The target is a bacterial anti-sigma factor antagonist.

Target sequence: MDFESTSERILVLGIKELTSANAAAVKDDVRRCIRPGHRALDIDMSDVRILDSSGLGTLIALHKVMCQQNGLVRIMNPTPIVEQVLELTRLHRLLEITRQ

Starting minibinder sequence: SREFERLFRRLIREGSVDEFFLRLLREDREEFERMLREYLKYVFPGFDEEMIEFLRKEYVKEFAREVEEEEEEEEESQ

The predicted pose of the binder on its target:
Amino acid sequence: MDFESTSERILVLGIKELTSANAAAVKDDVRRCIRPGHRALDIDMSDVRILDSSGLGTLIALHKVMCQQNGLVRIMNPTPIVEQVLELTRLHRLLEITRQ
Amino acid sequence: SREFERLFRRLIREGSVDEFFLRLLREDREEFERMLREYLKYVFPGFDEEMIEFLRKEYVKEFAREVEEEEEEEEESQ
């Protein structure tokens, strides 16, 4: 998992899964990189094939952090399965979905 | 086993979840709140009450915004 950061944006790259196996670690690692000036947390999910309830909990926790500083979370390039899960849970209404 | 599960599966299959909750919000706020909480428990099994309550508040804001947009469109078309 890698990070690219500007004064306003943080980009998370290289996530292969987001499940009970790693969701808490991903949450903690990303939280440590968020600065008060960040308004966008972008998460590249192009390689994520499995997203379970632990992974959803991580996304929601990060959404809460960004809301507290008037920012947002953007999900980049979700796979069809991930997109379906976000739609079923209505997280697609709380998180921004983007595609390149 | 639970009648809510069958309803929610049907709403998801038909793509009518938003329509269902928007209608409830306009017609019966108490039922809207109850059904929204049950829906969130259904789609987020195993989440604790604090997380469900956070999500409920977020979704209430989103649904309220959608109702306001629909009311503005109706007024403009009259």
């Amino acid at each position: 998992m890698d990070f690219e950061s500007t004064s306003e944006r943080i980009l998370v790259l290289g996530i292969k899964e987001l499940t009970s196996a790693n969701a808490a670690a991903v949450k903690d690692d990303v939280r440590r990189c968020i600065r008060p000036g960040h308004r966008a947390l972008d998460i590249d999910m192009s390689d994520v094939r499995i997203l379970d309830s632990s992974g959803l909990g991580t996304l929601i926790a990060l959404h809460k952090v960004m809301c507290q500083q008037n920012g947002l979370v953007r999900i980049m390039n979700p796979t069809p399965i991930v997109e379906q899960v976000l739609e079923l849970t209505r997280l697609h209404r709380l998180l921004e979905i983007t595609r390149q | 086993s639970r009648e809510f599960e069958r309803l929610f599966r049907r709403l998801i299959r038909e793509g009518s979840v938003d329509e269902f909750f928007l209608r409830l919000l306009r017609e019966d706020r108490e039922e809207f709140e109850r059904m929204l909480r049950e829906y969130l428990k259904y789609v987020f099994p195993g989440f604790d009450e604090e997380m469900i309550e956070f999500l409920r508040k977020e979704y209430v804001k989103e649904f309220a915004r959608e109702v306001e947009e629909e009311e503005e469109e109706e007024e403009e078309s009259q």

All structures and changes in binding described here are computed predictions, not laboratory measurements.

## Variant 1: M51D

M51D places an aspartate in binder helix 4, where Met51 rests against target Ile60. The predicted effect is neutral, and the starting sequence remains the working design. Asp51 forms a salt bridge with target Lys64 while binder Glu50 loses its own, so the edit may simply exchange one charge partner for another.

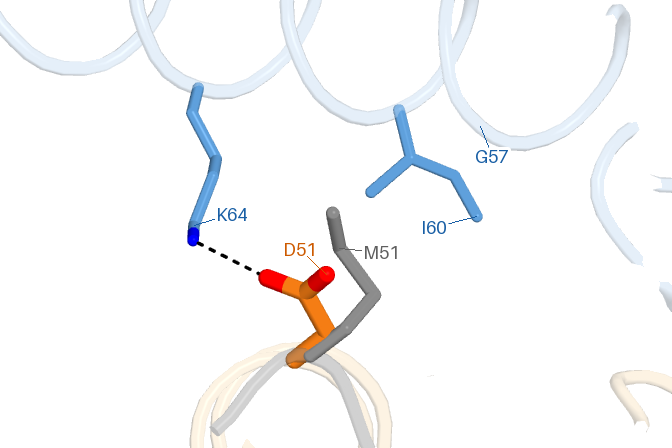
M51D near target Gly57, Ile60 and Lys64, with the old side chain in gray, the new one in orange and target residues in blue. Each close-up shows one of several predicted models, with close polar atoms joined by dashes; the discussion ignores those that don't recur across predictions.

## Variant 2: E58L

Glu58, in binder helix 4, hydrogen-bonds to target His63 and lies against Leu94. With E58L, the modelled interface deteriorates sharply, and the edit is dropped. The binder cannot be placed reliably on the target, so the loss of a useful polar group is only a possible explanation.

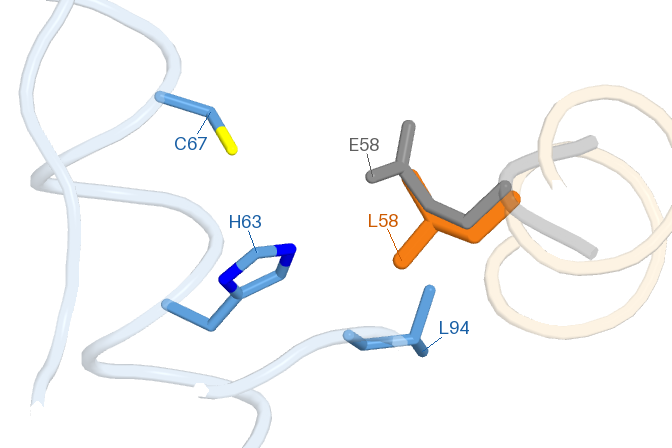
E58L beside target His63, Cys67 and Leu94.

## Variant 3: F54Y

F54Y adds a hydroxyl to Phe54 of binder helix 4, whose ring contacts target Ile60, His63 and Lys64. This variant is expected to be a stronger binder and becomes the working design. Tyr54 stays against Ile60 and Lys64 and hydrogen-bonds to His63, which binder Glu58 now touches without a hydrogen bond. Tyrosine probably suits this site because it covers a nonpolar surface while also engaging the histidine.

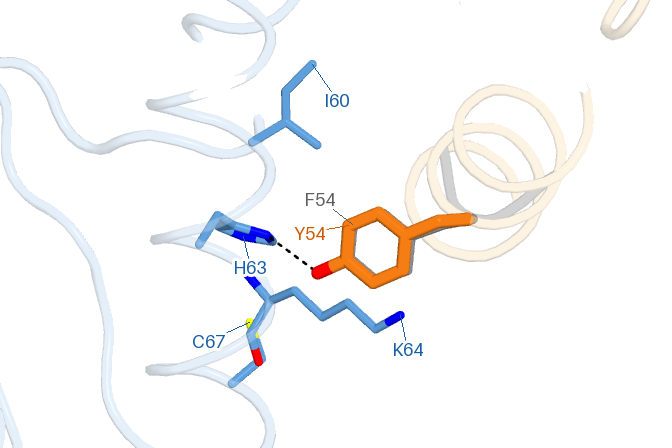
F54Y among target Ile60, His63, Lys64 and Cys67.

## Variant 4: F44M and F63Y

F44M alters a binder loop residue touching target Leu56, Ile60, Thr89 and Leu91, and F63Y alters a helix 4 residue touching target Arg90. The modelled interface improves greatly, and both edits enter the working design.

Met44 contacts target Thr89 and Leu91, and Tyr63 lies against Arg93. Binder Val17 and Tyr39 now reach target Arg90, and binder Val43 reaches Leu88. Meanwhile, binder Phe47 leaves Ile60, Glu62 leaves Leu94, and Glu66 loses its salt bridge to Arg90. The binder may settle more closely around target residues 88 to 93, but neither edit can be credited alone.

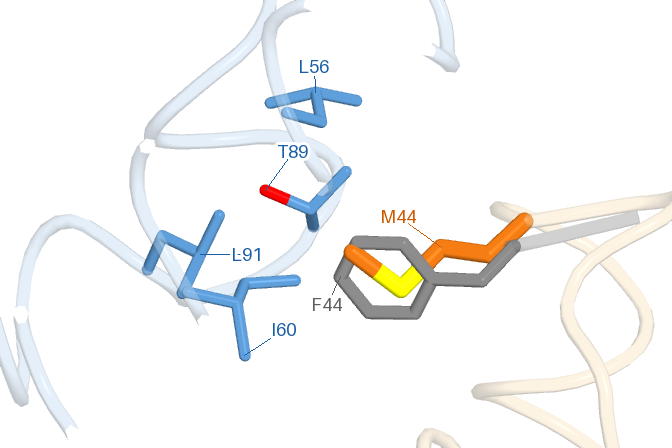
F44M with target Leu56, Ile60, Thr89 and Leu91.

## Variant 5: Y59L

Y59L replaces a tyrosine in binder helix 4 that contacts target Arg90 and Leu94 and hydrogen-bonds to the backbone of Thr89, Arg90 and Leu91. The predicted effect is positive, and the edit is carried forward. Leu59 gives up the hydrogen bonds but still touches Arg90 and Leu94, while binder Met51 gains contact with target Gly57 and binder Tyr54 leans on His63. A smaller nonpolar side chain may let the helix sit more snugly.

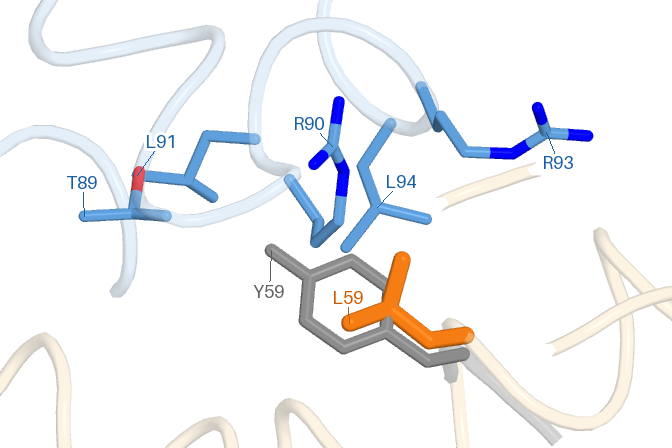
Y59L near target Thr89, Arg90, Leu91 and Leu94.

## Variant 6: Y39F and F47Y

Y39F removes the hydroxyl of Tyr39 in binder helix 3, which hydrogen-bonds to the target Leu88 backbone and touches Arg90. F47Y adds a hydroxyl to the loop residue lying against target Ser53 and Leu56. The variant is expected to be a weaker binder and is set aside. Both rings keep their neighbours, but the bond to Leu88 disappears and Tyr47 bonds to the Ser53 backbone. The lost bond, the cost of burying a new hydroxyl, or both could be responsible.

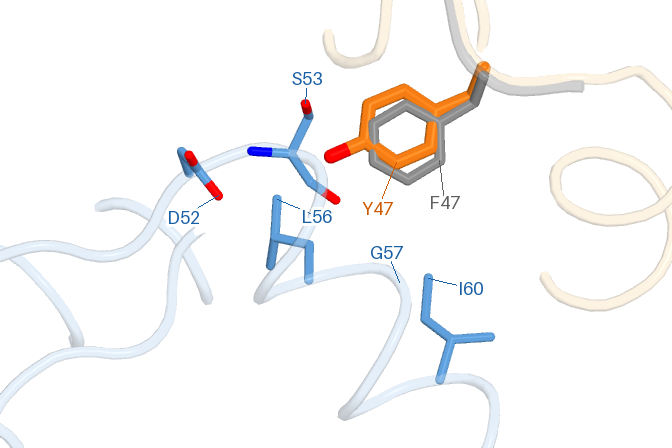
F47Y alongside target Asp52, Ser53, Leu56, Gly57 and Ile60.

## Variant 7: V17Y and F47Y

Here F47Y, at the binder loop site facing target Ser53 and Leu56, is paired with V17Y in helix 2, where valine touches target Arg90. The predicted effect is strongly negative, and neither edit is kept. Tyr47 again bonds to the Ser53 backbone, Tyr17 retains the Arg90 contact, and binder Tyr63 gains a hydrogen bond to Arg90. These contacts do not explain the decline. F47Y is shared with the previous variant, but its individual effect is unknown.

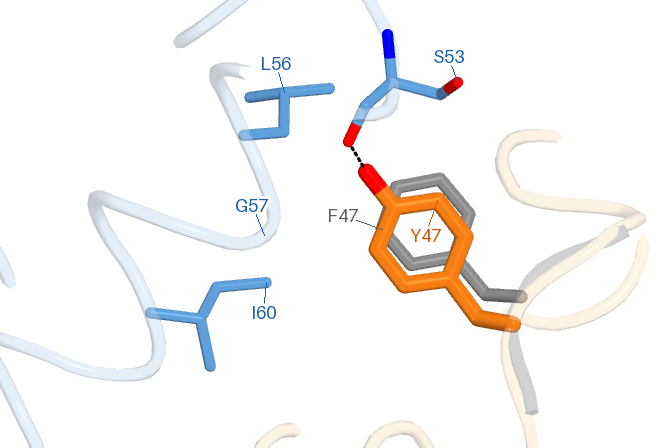
F47Y facing target Ser53, Leu56, Gly57 and Ile60.

## Variant 8: D18Y

Asp18 of binder helix 2 forms salt bridges with target Arg90 and Arg93. On introducing D18Y, the modelled interface deteriorates markedly, so aspartate stays. Tyr18 touches Arg93 without any charge pairing, while binder Glu58 and Tyr63 lose contact with target His63 and Arg93, respectively. The arginines probably need a negative charge at this position.

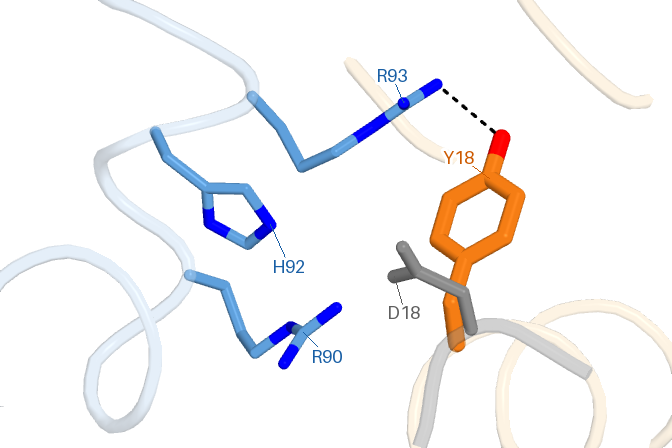
D18Y next to target Arg90, His92 and Arg93.

## Variant 9: D18H

D18H puts histidine in place of the same binder aspartate, the partner of target Arg90 and Arg93. A much weaker binder is expected, and the working design is unchanged. His18 hydrogen-bonds to Arg90 and touches Arg93, but the salt bridges are gone, as is the contact of binder Tyr63 with Arg93. A hydrogen bond from a mostly neutral ring appears to be a poor substitute for a carboxylate.

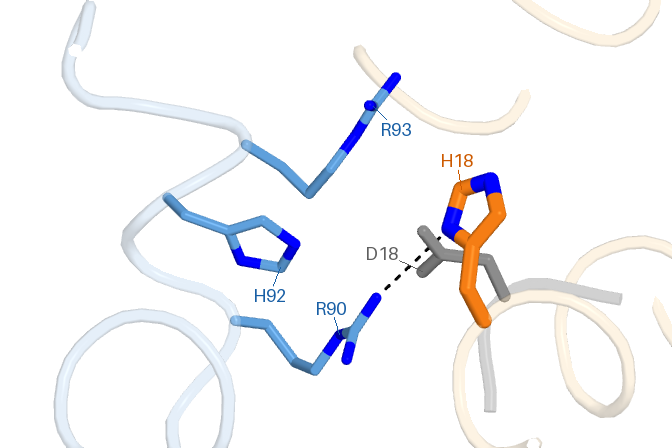
D18H with target Arg90, His92 and Arg93.

## Variant 10: L40T and Y54G

L40T changes a residue in binder helix 3 that only grazes target Thr89, and Y54G removes the ring engaging target Ile60, His63 and Lys64. The predicted effect is strongly negative, and both edits are discarded. Neither new residue keeps a consistent target contact. Binder Met44 separates from Thr89 and Met51 from Ile60, although Glu58 regains its hydrogen bond to His63. Losing the ring for a helix-weakening glycine is a plausible cause, but L40T may also contribute.

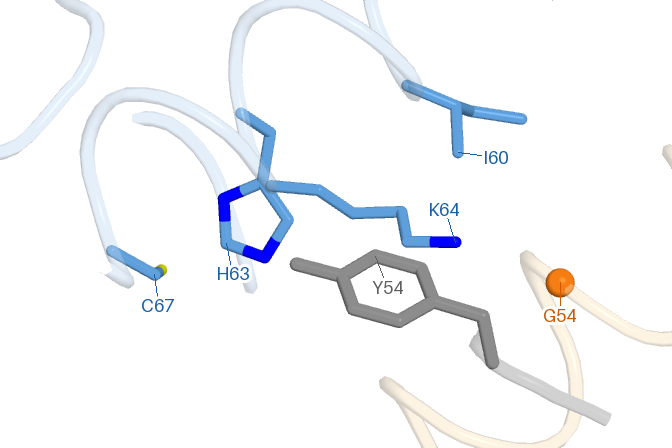
Y54G opposite target Ile60, His63, Lys64 and Cys67.

## Variant 11: V43Y

V43Y enlarges Val43 of binder helix 3, which sits against target Leu88. The modelled interface deteriorates substantially, and valine is retained. Tyr43 still touches Leu88, but binder Ile12 no longer does, suggesting that the ring crowds a site better shared by smaller side chains.

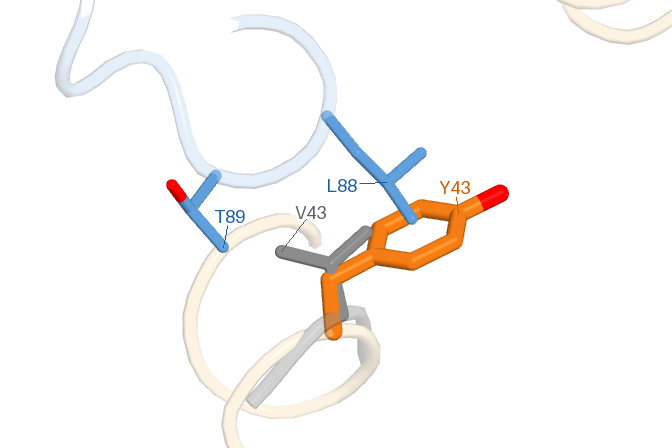
V43Y beside target Leu88 and Thr89.

## Variant 12: L59V

L59V shortens the binder leucine that contacts target Arg90 and Leu94. The variant is expected to be a weaker binder and is not carried forward. Val59 keeps these neighbours and binder Leu55 reaches target Leu91, but binder Glu62 loses a salt bridge to Arg93. Since leucine also outperforms tyrosine, an intermediate size seems to fit best. Valine's lower helix propensity may matter too.

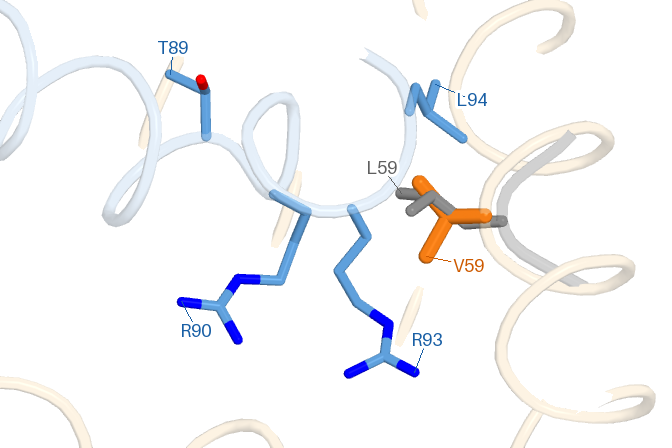
L59V near target Thr89, Arg90, Arg93 and Leu94.

## Variant 13: E66V

E66V removes a carboxylate in binder helix 4 that pairs with target Arg93. The predicted effect is neutral, and the working design keeps Glu66. Val66 only brushes Arg93, and binder Asp18 and Tyr63 no longer press against that arginine. The Asp18 salt bridges persist, which may be why the charge at position 66 is dispensable.

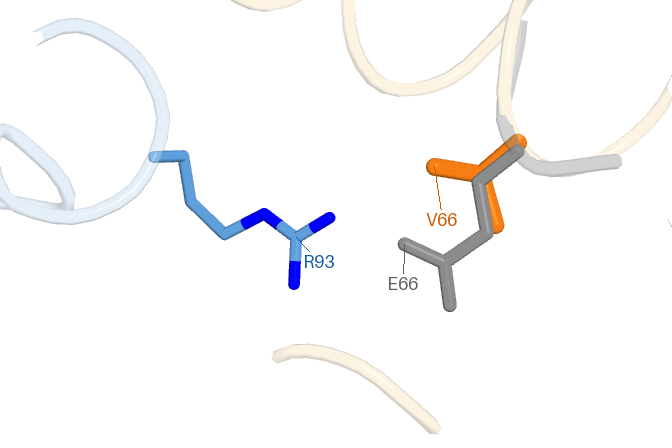
E66V with target Arg93.

## Variant 14: L40F and E58I

L40F enlarges the binder leucine that skims target Thr89, while E58I replaces the glutamate lying against target His63 and Leu94. The modelled interface deteriorates severely, and neither edit is adopted. Phe40 makes only marginal contact with target Thr89 and Arg90. Ile58 keeps Leu94 but loses His63, and binder Glu62 sits less closely against target Arg93. The result is consistent with a preference for glutamate at position 58, though the two edits are not separated.

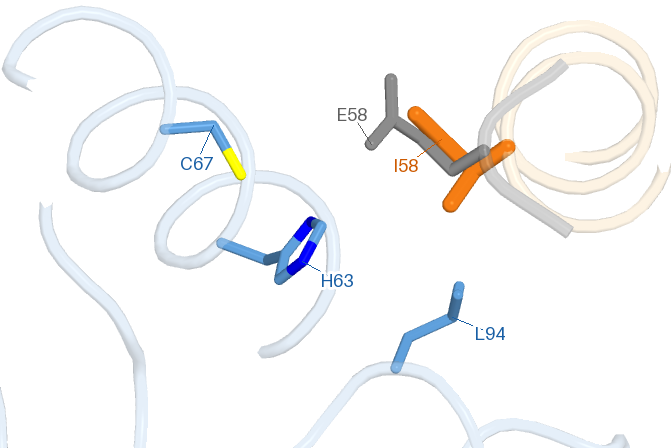
E58I beside target His63, Cys67 and Leu94.

## Variant 15: L40Y

L40Y is a single edit to binder Leu40, which lies just within reach of target Thr89. Its predicted effect is strongly negative, so leucine stays. Tyr40 gains a hydrogen bond to the Thr89 backbone, but binder Leu59 loses target Leu94. Threonine and phenylalanine here also occur in poorly performing variants, so leucine may help to position the binder's own helices.

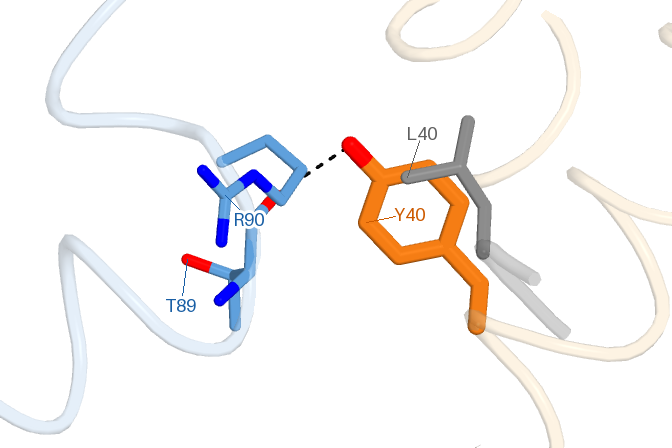
L40Y near target Thr89 and Arg90.

## Variant 16: D18F and E58M

D18F replaces the binder aspartate paired with target Arg90 and Arg93, and E58M replaces the glutamate touching target His63 and Leu94. This variant is expected to be a far weaker binder and is dropped. The predicted complex is too uncertain for contacts to be read. Other single edits at each position are damaging, so the loss of either carboxylate could contribute.

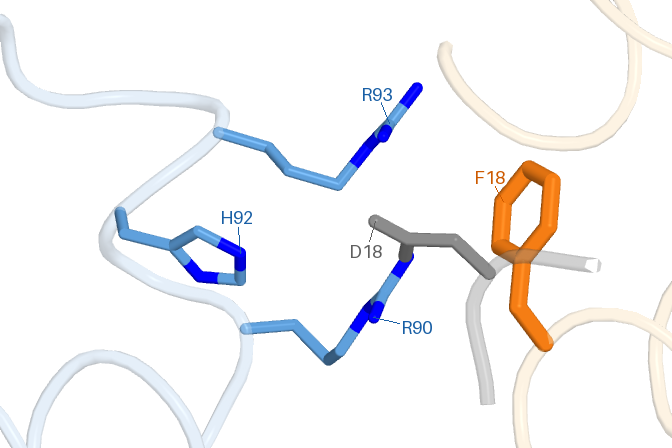
D18F alongside target Arg90, His92 and Arg93.

## Variant 17: E74G

E74G lies near the end of binder helix 4, where Glu74 has no persistent contact with the target. The modelled interface is essentially unchanged, and the edit is not kept. Gly74 also stays clear of the target, which probably explains the tolerance.

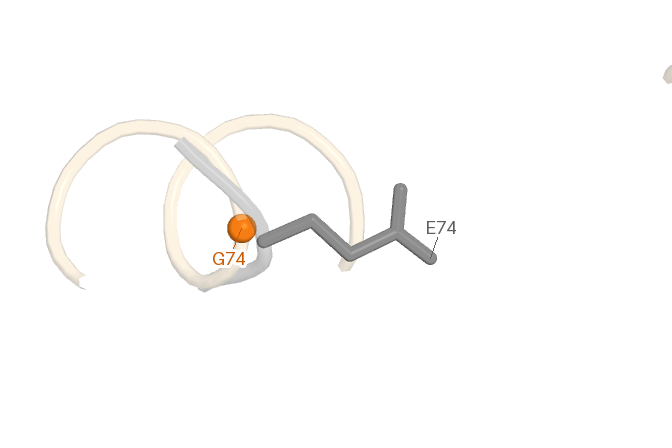
E74G, with no target residue near enough to be drawn.

## Final design and target preferences

The best design is variant 5, which carries F44M, F54Y, Y59L and F63Y. Its interface is modelled with confidence, and it is expected to be a much stronger binder than the starting design.

Final sequence: SREFERLFRRLIREGSVDEFFLRLLREDREEFERMLREYLKYVMPGFDEEMIEYLRKELVKEYAREVEEEEEEEEESQ

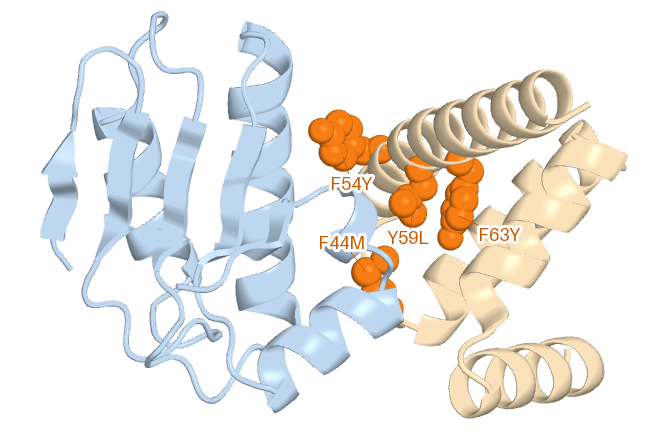
The final complex, with the target in pale blue, the binder in pale orange and side chains that differ from the start as orange spheres.

The predictions favor a negative charge at binder position 18, facing target Arg90 and Arg93. Binder Glu62 and Glu66 also pair with Arg93, though Glu66 appears optional. At position 54, they favor tyrosine, which covers target Ile60 and Lys64 and hydrogen-bonds to His63, with glutamate nearby at 58. Position 59 does best with leucine, a medium-sized nonpolar residue, against target Arg90 and Leu94. Binder Met44 and Tyr63 are favored as a pair.

Around these positions, binder Ile12, Val17, Tyr39 and Val43 surround target Leu88 and Arg90, while binder Phe47, Met51 and Leu55 offer a nonpolar surface to the target helix from Ser53 to Ile60.

The predictions argue against neutralizing binder Asp18, making Glu58 hydrophobic, and placing bulky rings at 40 or 43. Glycine at 54, phenylalanine at 39 and tyrosine at 17 or 47 are also suspect, although they appear only in paired edits. A new hydrogen bond to the target backbone is no guarantee of improvement, as the modelled interface seems to depend more on matched charges and side chains of suitable size.